Engineer: The target is an archaeal ribosomal L7Ae/L30e/S12e/Gadd45 family protein: MIENLQKALKENKLVFGTKESLKSIKTGKAKEVFLAKNIDEEVKEEVEKYAKIEGIKVNILEKDNVELGALCKKPFSISVLCY

The starting nanobody, numbered sequentially along its chain, is: QVQLVESGGGLVQPGGSLRLSCAASRSLLGVKYVGWYRQAPGKERESVASHWDGESPDYADSVKGRFTISRDNAKNTVYLQMNSLKPEDTAVYYCTTLDRETNRLSWGQGTQVTVSS

Here is the predicted structure of the unmutated complex.
């Protein structure tokens, strides 16, 4: 699970952030979605709704948004990302 | 909230070395992640080196083999050893820590590194 995220990060395939991730989900381009442990419930519900329609796997990580940002080597917090 | 102060930057010729220090106001035993980022003029801040507690350090491809992150818990200090410096390494360098309990990042004010003939 986390291995796929780290592989996608190394390959520069990740889409970061709620807006860009939802766009990728809605257009059927996303393969797998990752959510921070502390994701806002309204955002989570929206992501899960469209991911279910598109048949895309959604993973809720053990990392908070700040940790996920650091893991992704970004100087900002990340709540939603996909590849 | 931990306070971080970077030092050790300066002007150096290509091929030279610098050692950056990041003094923390509290014990580094209370953090689970230390990192170094840099920001060159007109560019976004980027990760240079990362060290999660209990794991091996990780480095940006552009600095791998040249830069080494380390820390001295007795001195509450994080280091970045920079060897074989290139003009592309010119940037303001920032250290950061992730508090184990709060999951909040703390950032230093940065130290300038300039690599030029």
């Amino acid at each position: 699970m986390i291995e796929n995220l780290q592989k996608a990060l190394k390959e520069n395939k990740l889409v970061f952030g709620t807006k860009e991730s939802l766009k990728s989900i809605k257009t059927g381009k996303a393969k797998e979605v990752f959510l921070a442990k502390n994701i806002d419930e309204e955002v989570k519900e929206e992501v899960e709704k469209y991911a279910k329609i598109e048949g895309i796997k959604v993973n809720i990580l053990e990392k908070d948004n700040v940790e996920l940002g650091a893991l992704c080597k970004k100087p900002f917090s990340i709540s939603v990302l996909c590849y | 909230q931990v306070q971080l102060v970077e030092s050790g930057g300066g002007l150096v010729q290509p091929g030279g070395s610098l050692r950056l220090s990041c003094a923390a106001s509290r014990s580094l035993l209370g953090v689970k992640y230390v990192g170094w980022y840099r920001q060159a003029p007109g560019k976004e801040r980027e990760s240079v080196a990362s060290h999660w507690d209990g794991e091996s350090p990780d480095y940006a491809d552009s600095v791998k083999g040249r830069f080494t992150i380390s820390r001295d818990n007795a001195k509450n200090t994080v280091y970045l050893q920079m060897n074989s410096l290139k003009p592309e390494d010119t940037a303001v360098y920032y250290c950061t820590t992730l508090d184990r309990e709060t999951n909040r990042l703390s950032w230093g004010q940065g130290t300038q590194v300039t690599v030029s003939s």

Analyst: Every structure and outcome here is a computed prediction, unverified by measurement.

Engineer: In the binder's CDR2, Trp52 rests on target Glu67, Ala70 and Leu71, and Asp58 pairs with target Lys73. In CDR3, Leu98 touches target Val66 and Glu67. Should W52F+D58N+L98V bind worse than the starting design?

Analyst: Yes, it is predicted to be far worse, with no reliable bound structure. Shrinking two hydrophobic side chains while removing a charge may cost too much, though their effects can't be separated.

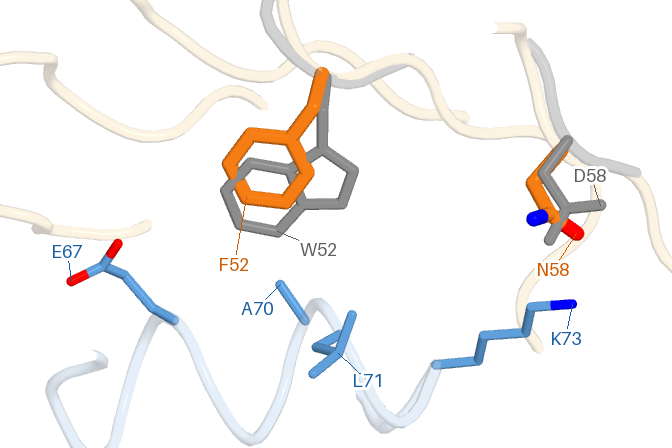
W52F and D58N, overlaid on the earlier pose near target Glu67, Ala70, Leu71 and Lys73, with old side chains gray, new ones orange and target residues blue. Dashes in these pictures mark polar contacts in a single prediction; some don't hold up in repeat predictions, and the text doesn't count them.

Engineer: The binder's CDR1 Lys32 forms a salt bridge with target Glu67, and its CDR3 Leu105 touches target Val66. Is K32Y+L105S likely to reinforce the interaction?

Analyst: No, it is likely to be badly undermined, and the binder's placement becomes uncertain. Tyrosine can't replace the positive charge, and serine offers little hydrophobic surface.

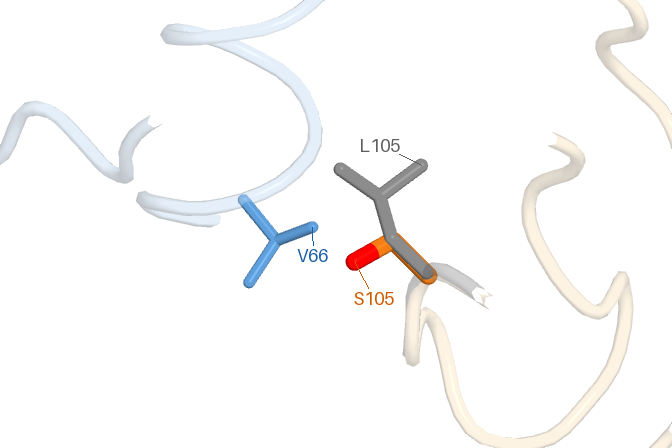
L105S, overlaid on the earlier pose beside target Val66.

Engineer: Binder Leu98 and Leu105 both lean on target Val66. Would L98V+L105Q be an upgrade?

Analyst: No, a large predicted downgrade, without a dependable pose. A shorter valine and a polar glutamine may leave that hydrophobic spot poorly covered.

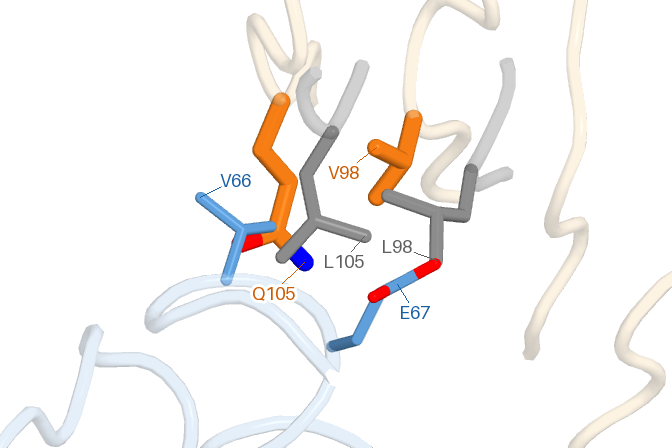
L98V and L105Q near target Val66 and Glu67.

Engineer: In CDR1, binder Tyr33 sits against target Ala70, while Tyr59 in CDR2 only grazes target Lys73. Does Y33W+Y59F make a better or a worse binder?

Analyst: A much worse one in the prediction, which finds no convincing complex. Tyr33 has the firmer contact, so the bulkier tryptophan is my suspect, but it isn't isolated.

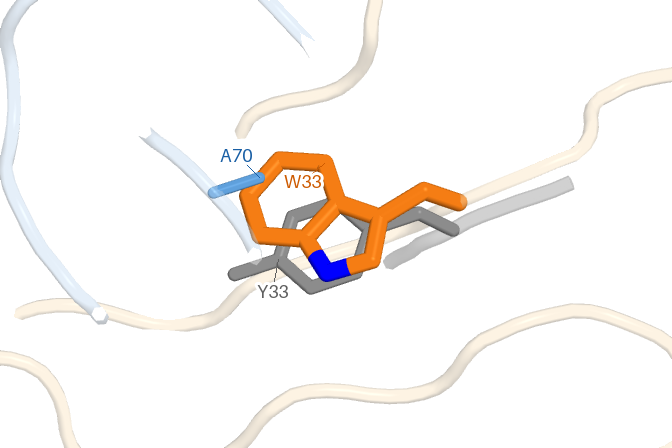
Y33W beside target Ala70.

Engineer: Could Y33N+L105F boost binding, changing the binder's contacts with target Ala70 and Val66, respectively?

Analyst: No, predicted binding falls sharply, and no clear pose emerges. Phenylalanine keeps position 105 hydrophobic, whereas asparagine removes the ring at 33, which may be the greater loss.

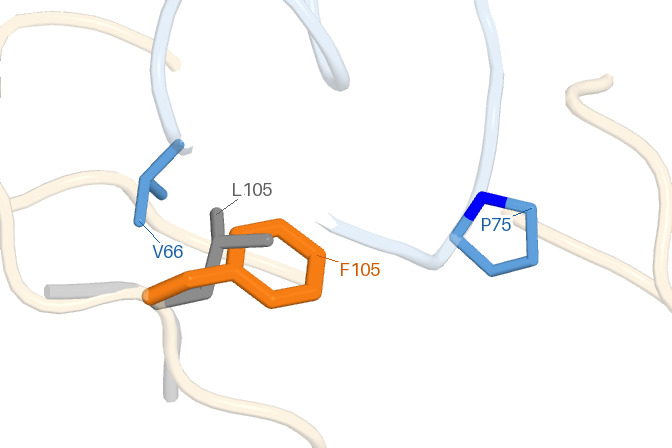
L105F, overlaid on the earlier pose near target Val66 and Pro75.

Engineer: In the binder's CDR3, Leu98 touches target Val66 and Glu67, while Arg100 has no consistent partner. Should L98P+R100K bind worse than the start?

Analyst: No, it is predicted to bind better and becomes the current lead. Pro98 keeps only the Val66 contact, and Lys100 has no stable partner either. Elsewhere, binder Trp52 reaches target Lys63, and binder Leu105 reaches target Pro75. Proline restricts the backbone and may hold the loop in a useful shape, though the two mutations share the credit.

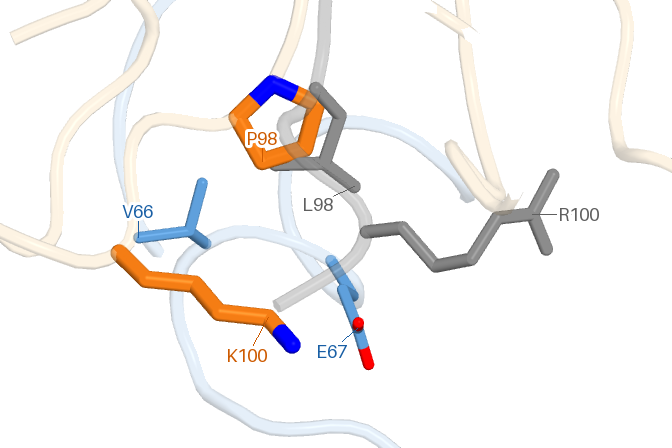
L98P and R100K near target Val66 and Glu67.

Engineer: In this lead, binder Tyr33 touches target Ala70, and Leu105 spans target Val66 and Pro75. Is Y33S+L105T likely to strengthen the interaction?

Analyst: No, it is predicted to be much weaker than the current lead, with no trustworthy pose. Both replacements are small and polar, probably a poor match for these nonpolar partners.

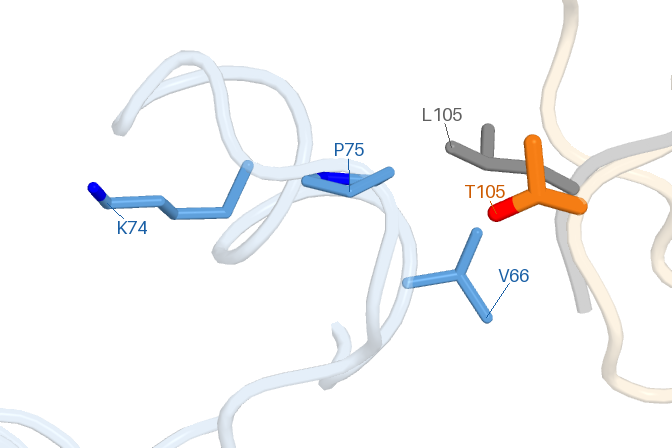
L105T, overlaid on the earlier pose near target Val66, Lys74 and Pro75.

Engineer: Suppose those same two binder contacts change through Y33K+L105V. Is that an upgrade?

Analyst: No, a steep predicted downgrade, again without a settled complex. Valine is hydrophobic but may be too short to span the patch, and lysine brings a charge where a ring met target Ala70.

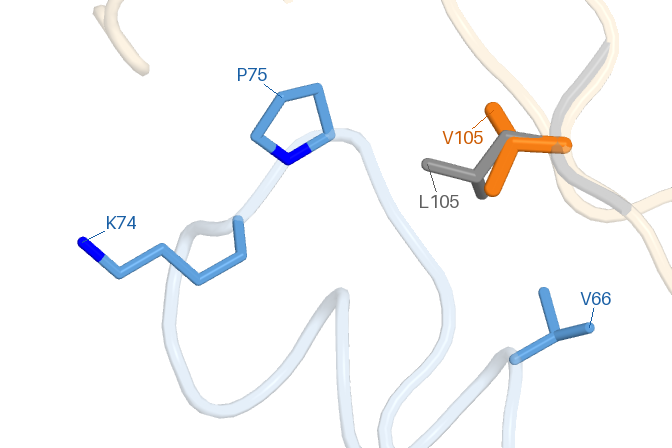
L105V, overlaid on the earlier pose near target Val66, Lys74 and Pro75.

Engineer: The binder's CDR2 Ser50 has no regular contact, and Pro98 touches target Val66. Is S50Y+P98L better or worse?

Analyst: Far worse, by prediction, and the binder finds no definite position. Tyrosine may crowd the interface, while leucine gives up proline's rigidity.

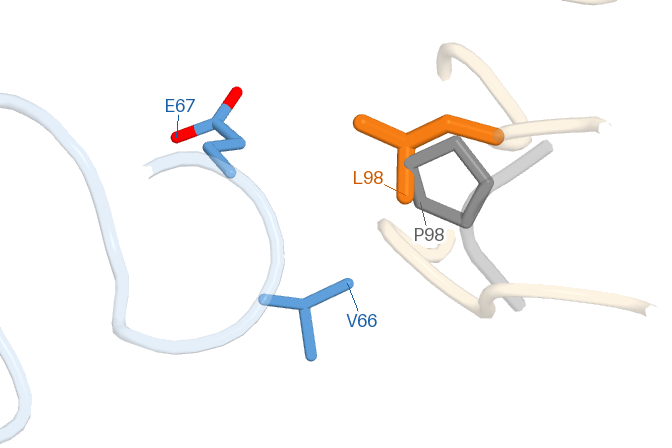
P98L near target Val66 and Glu67.

Engineer: Binder Trp52 covers target Lys63, Glu67, Ala70 and Leu71, and Leu105 covers target Val66 and Pro75. Could W52F+L105F boost binding?

Analyst: Yes, predicted binding rises greatly, making this the current lead. Phe52 keeps the tryptophan's partners, while Phe105 adds target Ala70 and Phe76, suggesting that its ring fills the hydrophobic patch more fully. Binder Glu55 and Lys100 gain salt bridges to target Lys63 and Asp64, respectively. In the framework, binder Arg45 meets target Pro75, while Tyr37 loses its packing against target Lys73. Both mutations appeared earlier in designs that fared poorly, so the accompanying residues seem to matter.

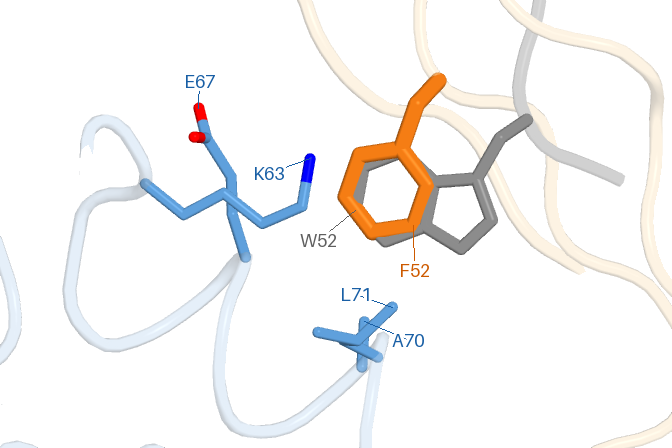
W52F against target Lys63, Glu67, Ala70 and Leu71.

Engineer: Binder Ser50 now brushes target Ala70, and Arg104 in CDR3 just reaches target Val66. Should S50K+R104Y bind worse than the current lead?

Analyst: Yes, far worse in the prediction, with no credible pose. Such light contacts explain little, but a long lysine at 50 may lack room or be repelled by target Lys73.

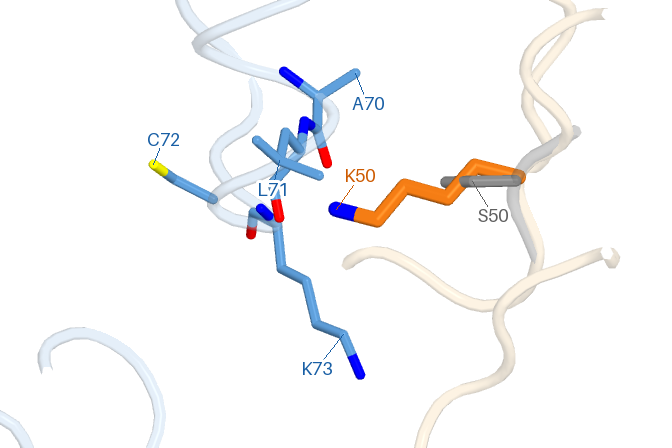
S50K, overlaid on the earlier pose near target Ala70, Leu71, Cys72 and Lys73.

Engineer: Binder Asp58 forms a salt bridge with target Lys73, and Pro98 rests on target Val66. Is D58T+P98L likely to reinforce the interaction?

Analyst: No, it is predicted to be greatly weakened. Thr58 makes only a hydrogen bond to Lys73. Leu98 touches target Val66 and Glu67, but binder Phe105 loses Val66 and Arg45 loses target Pro75. Binder Asn103 also trades its backbone hydrogen bond to target Asn65 for a different one. The lost charge pair and a shifted CDR3 could both contribute.

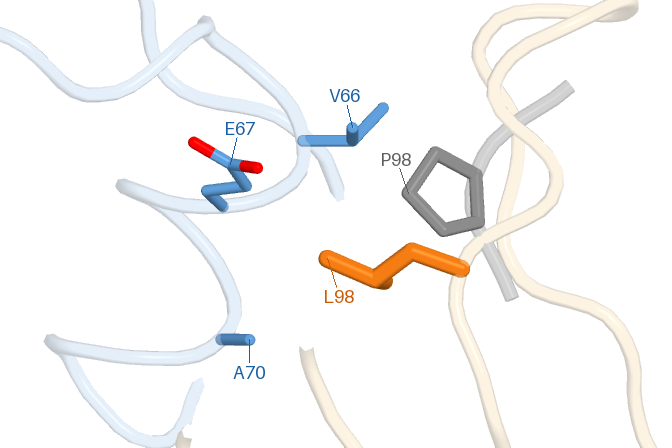
P98L near target Val66, Glu67 and Ala70.

Engineer: The lead has that bridge from binder Asp58 to target Lys73, and the backbone bond from binder Asn103 to target Asn65. Would D58E+N103L be an upgrade?

Analyst: No, a predicted downgrade. Both interactions survive, so the contacts don't explain it. Glutamate's extra length or leucine's hydrophobicity in polar surroundings might be responsible.

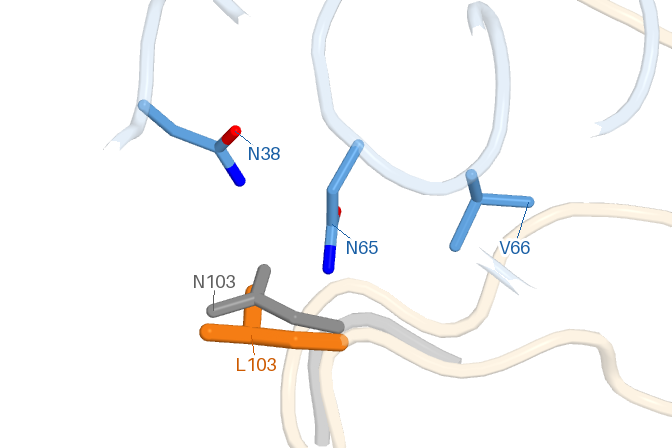
N103L near target Asn38, Asn65 and Val66.

Engineer: Binder Pro98, Lys100 and Asn103 meet target Val66, Asp64 and Asn65, respectively. Does P98L+K100R+N103R give a better or a worse binder?

Analyst: A far worse predicted binder, with no well-defined complex. It undoes both earlier CDR3 mutations at 98 and 100 and adds a bulky charge. Every return to Leu98 has fared badly, though always alongside other changes.

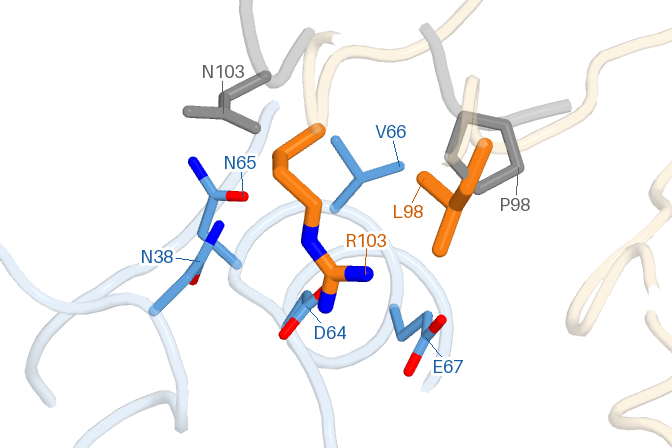
P98L and N103R, overlaid on the earlier pose near target Asn38, Asp64, Asn65, Val66 and Glu67.

Engineer: Binder Phe52 lies across target Lys63, Glu67, Ala70 and Leu71, Asp58 pairs with target Lys73, and Phe105 covers target Val66, Ala70, Pro75 and Phe76. Could F52Y+D58G+F105Y boost binding?

Analyst: No, predicted binding drops severely, and the pose is left unresolved. The added hydroxyls may be costly to bury, and glycine can't form the salt bridge.

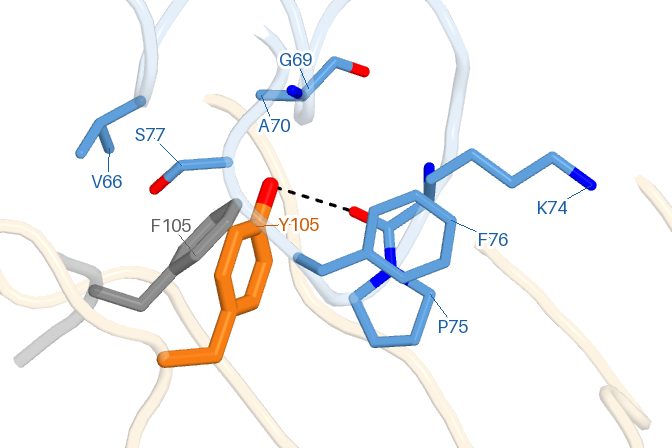
F105Y amid target Val66, Gly69, Ala70, Lys74, Pro75, Phe76 and Ser77.

Engineer: In CDR2, binder Phe52 and Glu55 both meet target Lys63, through packing and a salt bridge, respectively. Should F52L+E55P bind worse than the current lead?

Analyst: Yes, it is expected to bind much worse, and no firm pose appears. Leucine lacks the broad aromatic face, while proline removes the charge and may distort the loop.

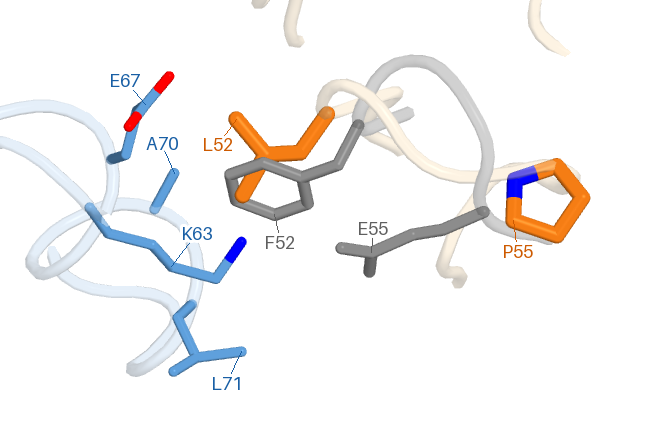
F52L and E55P near target Lys63, Glu67, Ala70 and Leu71.

Engineer: Binder Ser50 skims target Ala70, Lys100 pairs with target Asp64, and Asn103 bonds through its backbone to target Asn65. Is S50N+K100E+N103Q likely to reinforce the interaction?

Analyst: Yes, it is predicted to be reinforced, and this becomes the current lead. Asn50 hydrogen-bonds to the backbone of target Ala70, and Gln103 retains the bond to Asn65. Glu100 puts a negative charge near Asp64, normally unfavorable, but binder Lys32 now forms the salt bridge there. That exchange and the new hydrogen bond may outweigh the repulsion, though no mutation is isolated.

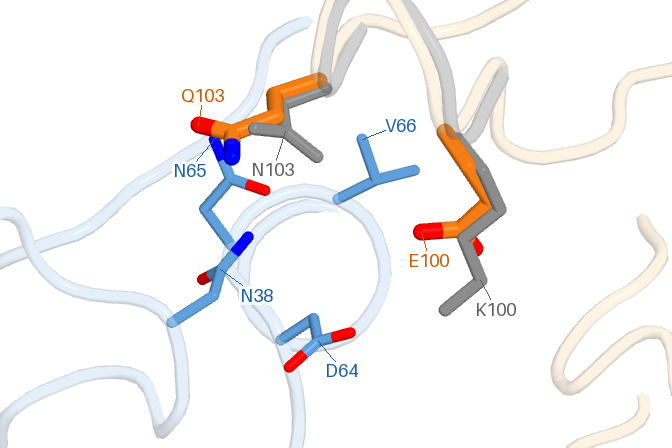
K100E and N103Q near target Asn38, Asp64, Asn65 and Val66.

Engineer: Which design is best overall?

Analyst: That last one, predicted to bind far better than the start, with a confidently modelled interface. Relative to the start, it carries S50N+W52F+L98P+N103Q+L105F, and position 100 has gone from arginine through lysine to glutamate. Its sequence is: QVQLVESGGGLVQPGGSLRLSCAASRSLLGVKYVGWYRQAPGKERESVANHFDGESPDYADSVKGRFTISRDNAKNTVYLQMNSLKPEDTAVYYCTTPDEETQRFSWGQGTQVTVSS

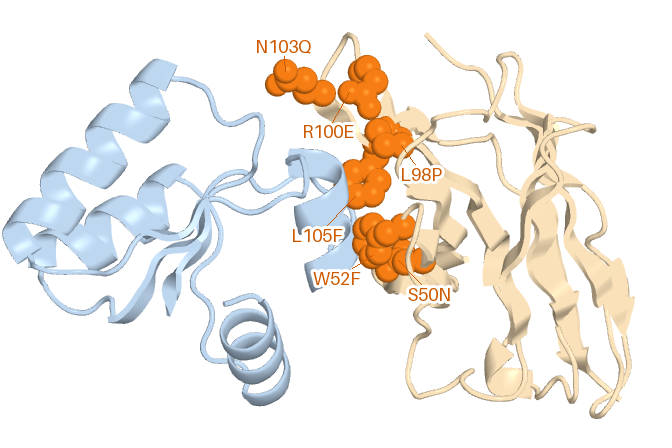
The whole final complex, with the target pale blue, the binder pale orange and side chains that differ from the start as orange spheres.

Engineer: What does this target want from a binder?

Analyst: The predictions favor hydrophobic cover for the target's Val66, Ala70 and Leu71 and the loop around Pro75. On the binder, that means phenylalanine at 52 and 105, tyrosine at 33 and proline at 98, supported by framework Tyr37 and Trp107.

Around that core, they favor complementary charges: binder Lys32 for target Asp64, Glu55 for target Lys63, and Asp58 for target Lys73. Asparagine at binder position 50 can reach the target's backbone, position 103 accepts asparagine or glutamine, and position 100 need not be positive.

They disfavor small or polar residues at 105, replacing Tyr33, long or bulky side chains at 50, removing those charges and restoring Leu98. Since every design changes several residues, these preferences are inferences from combinations.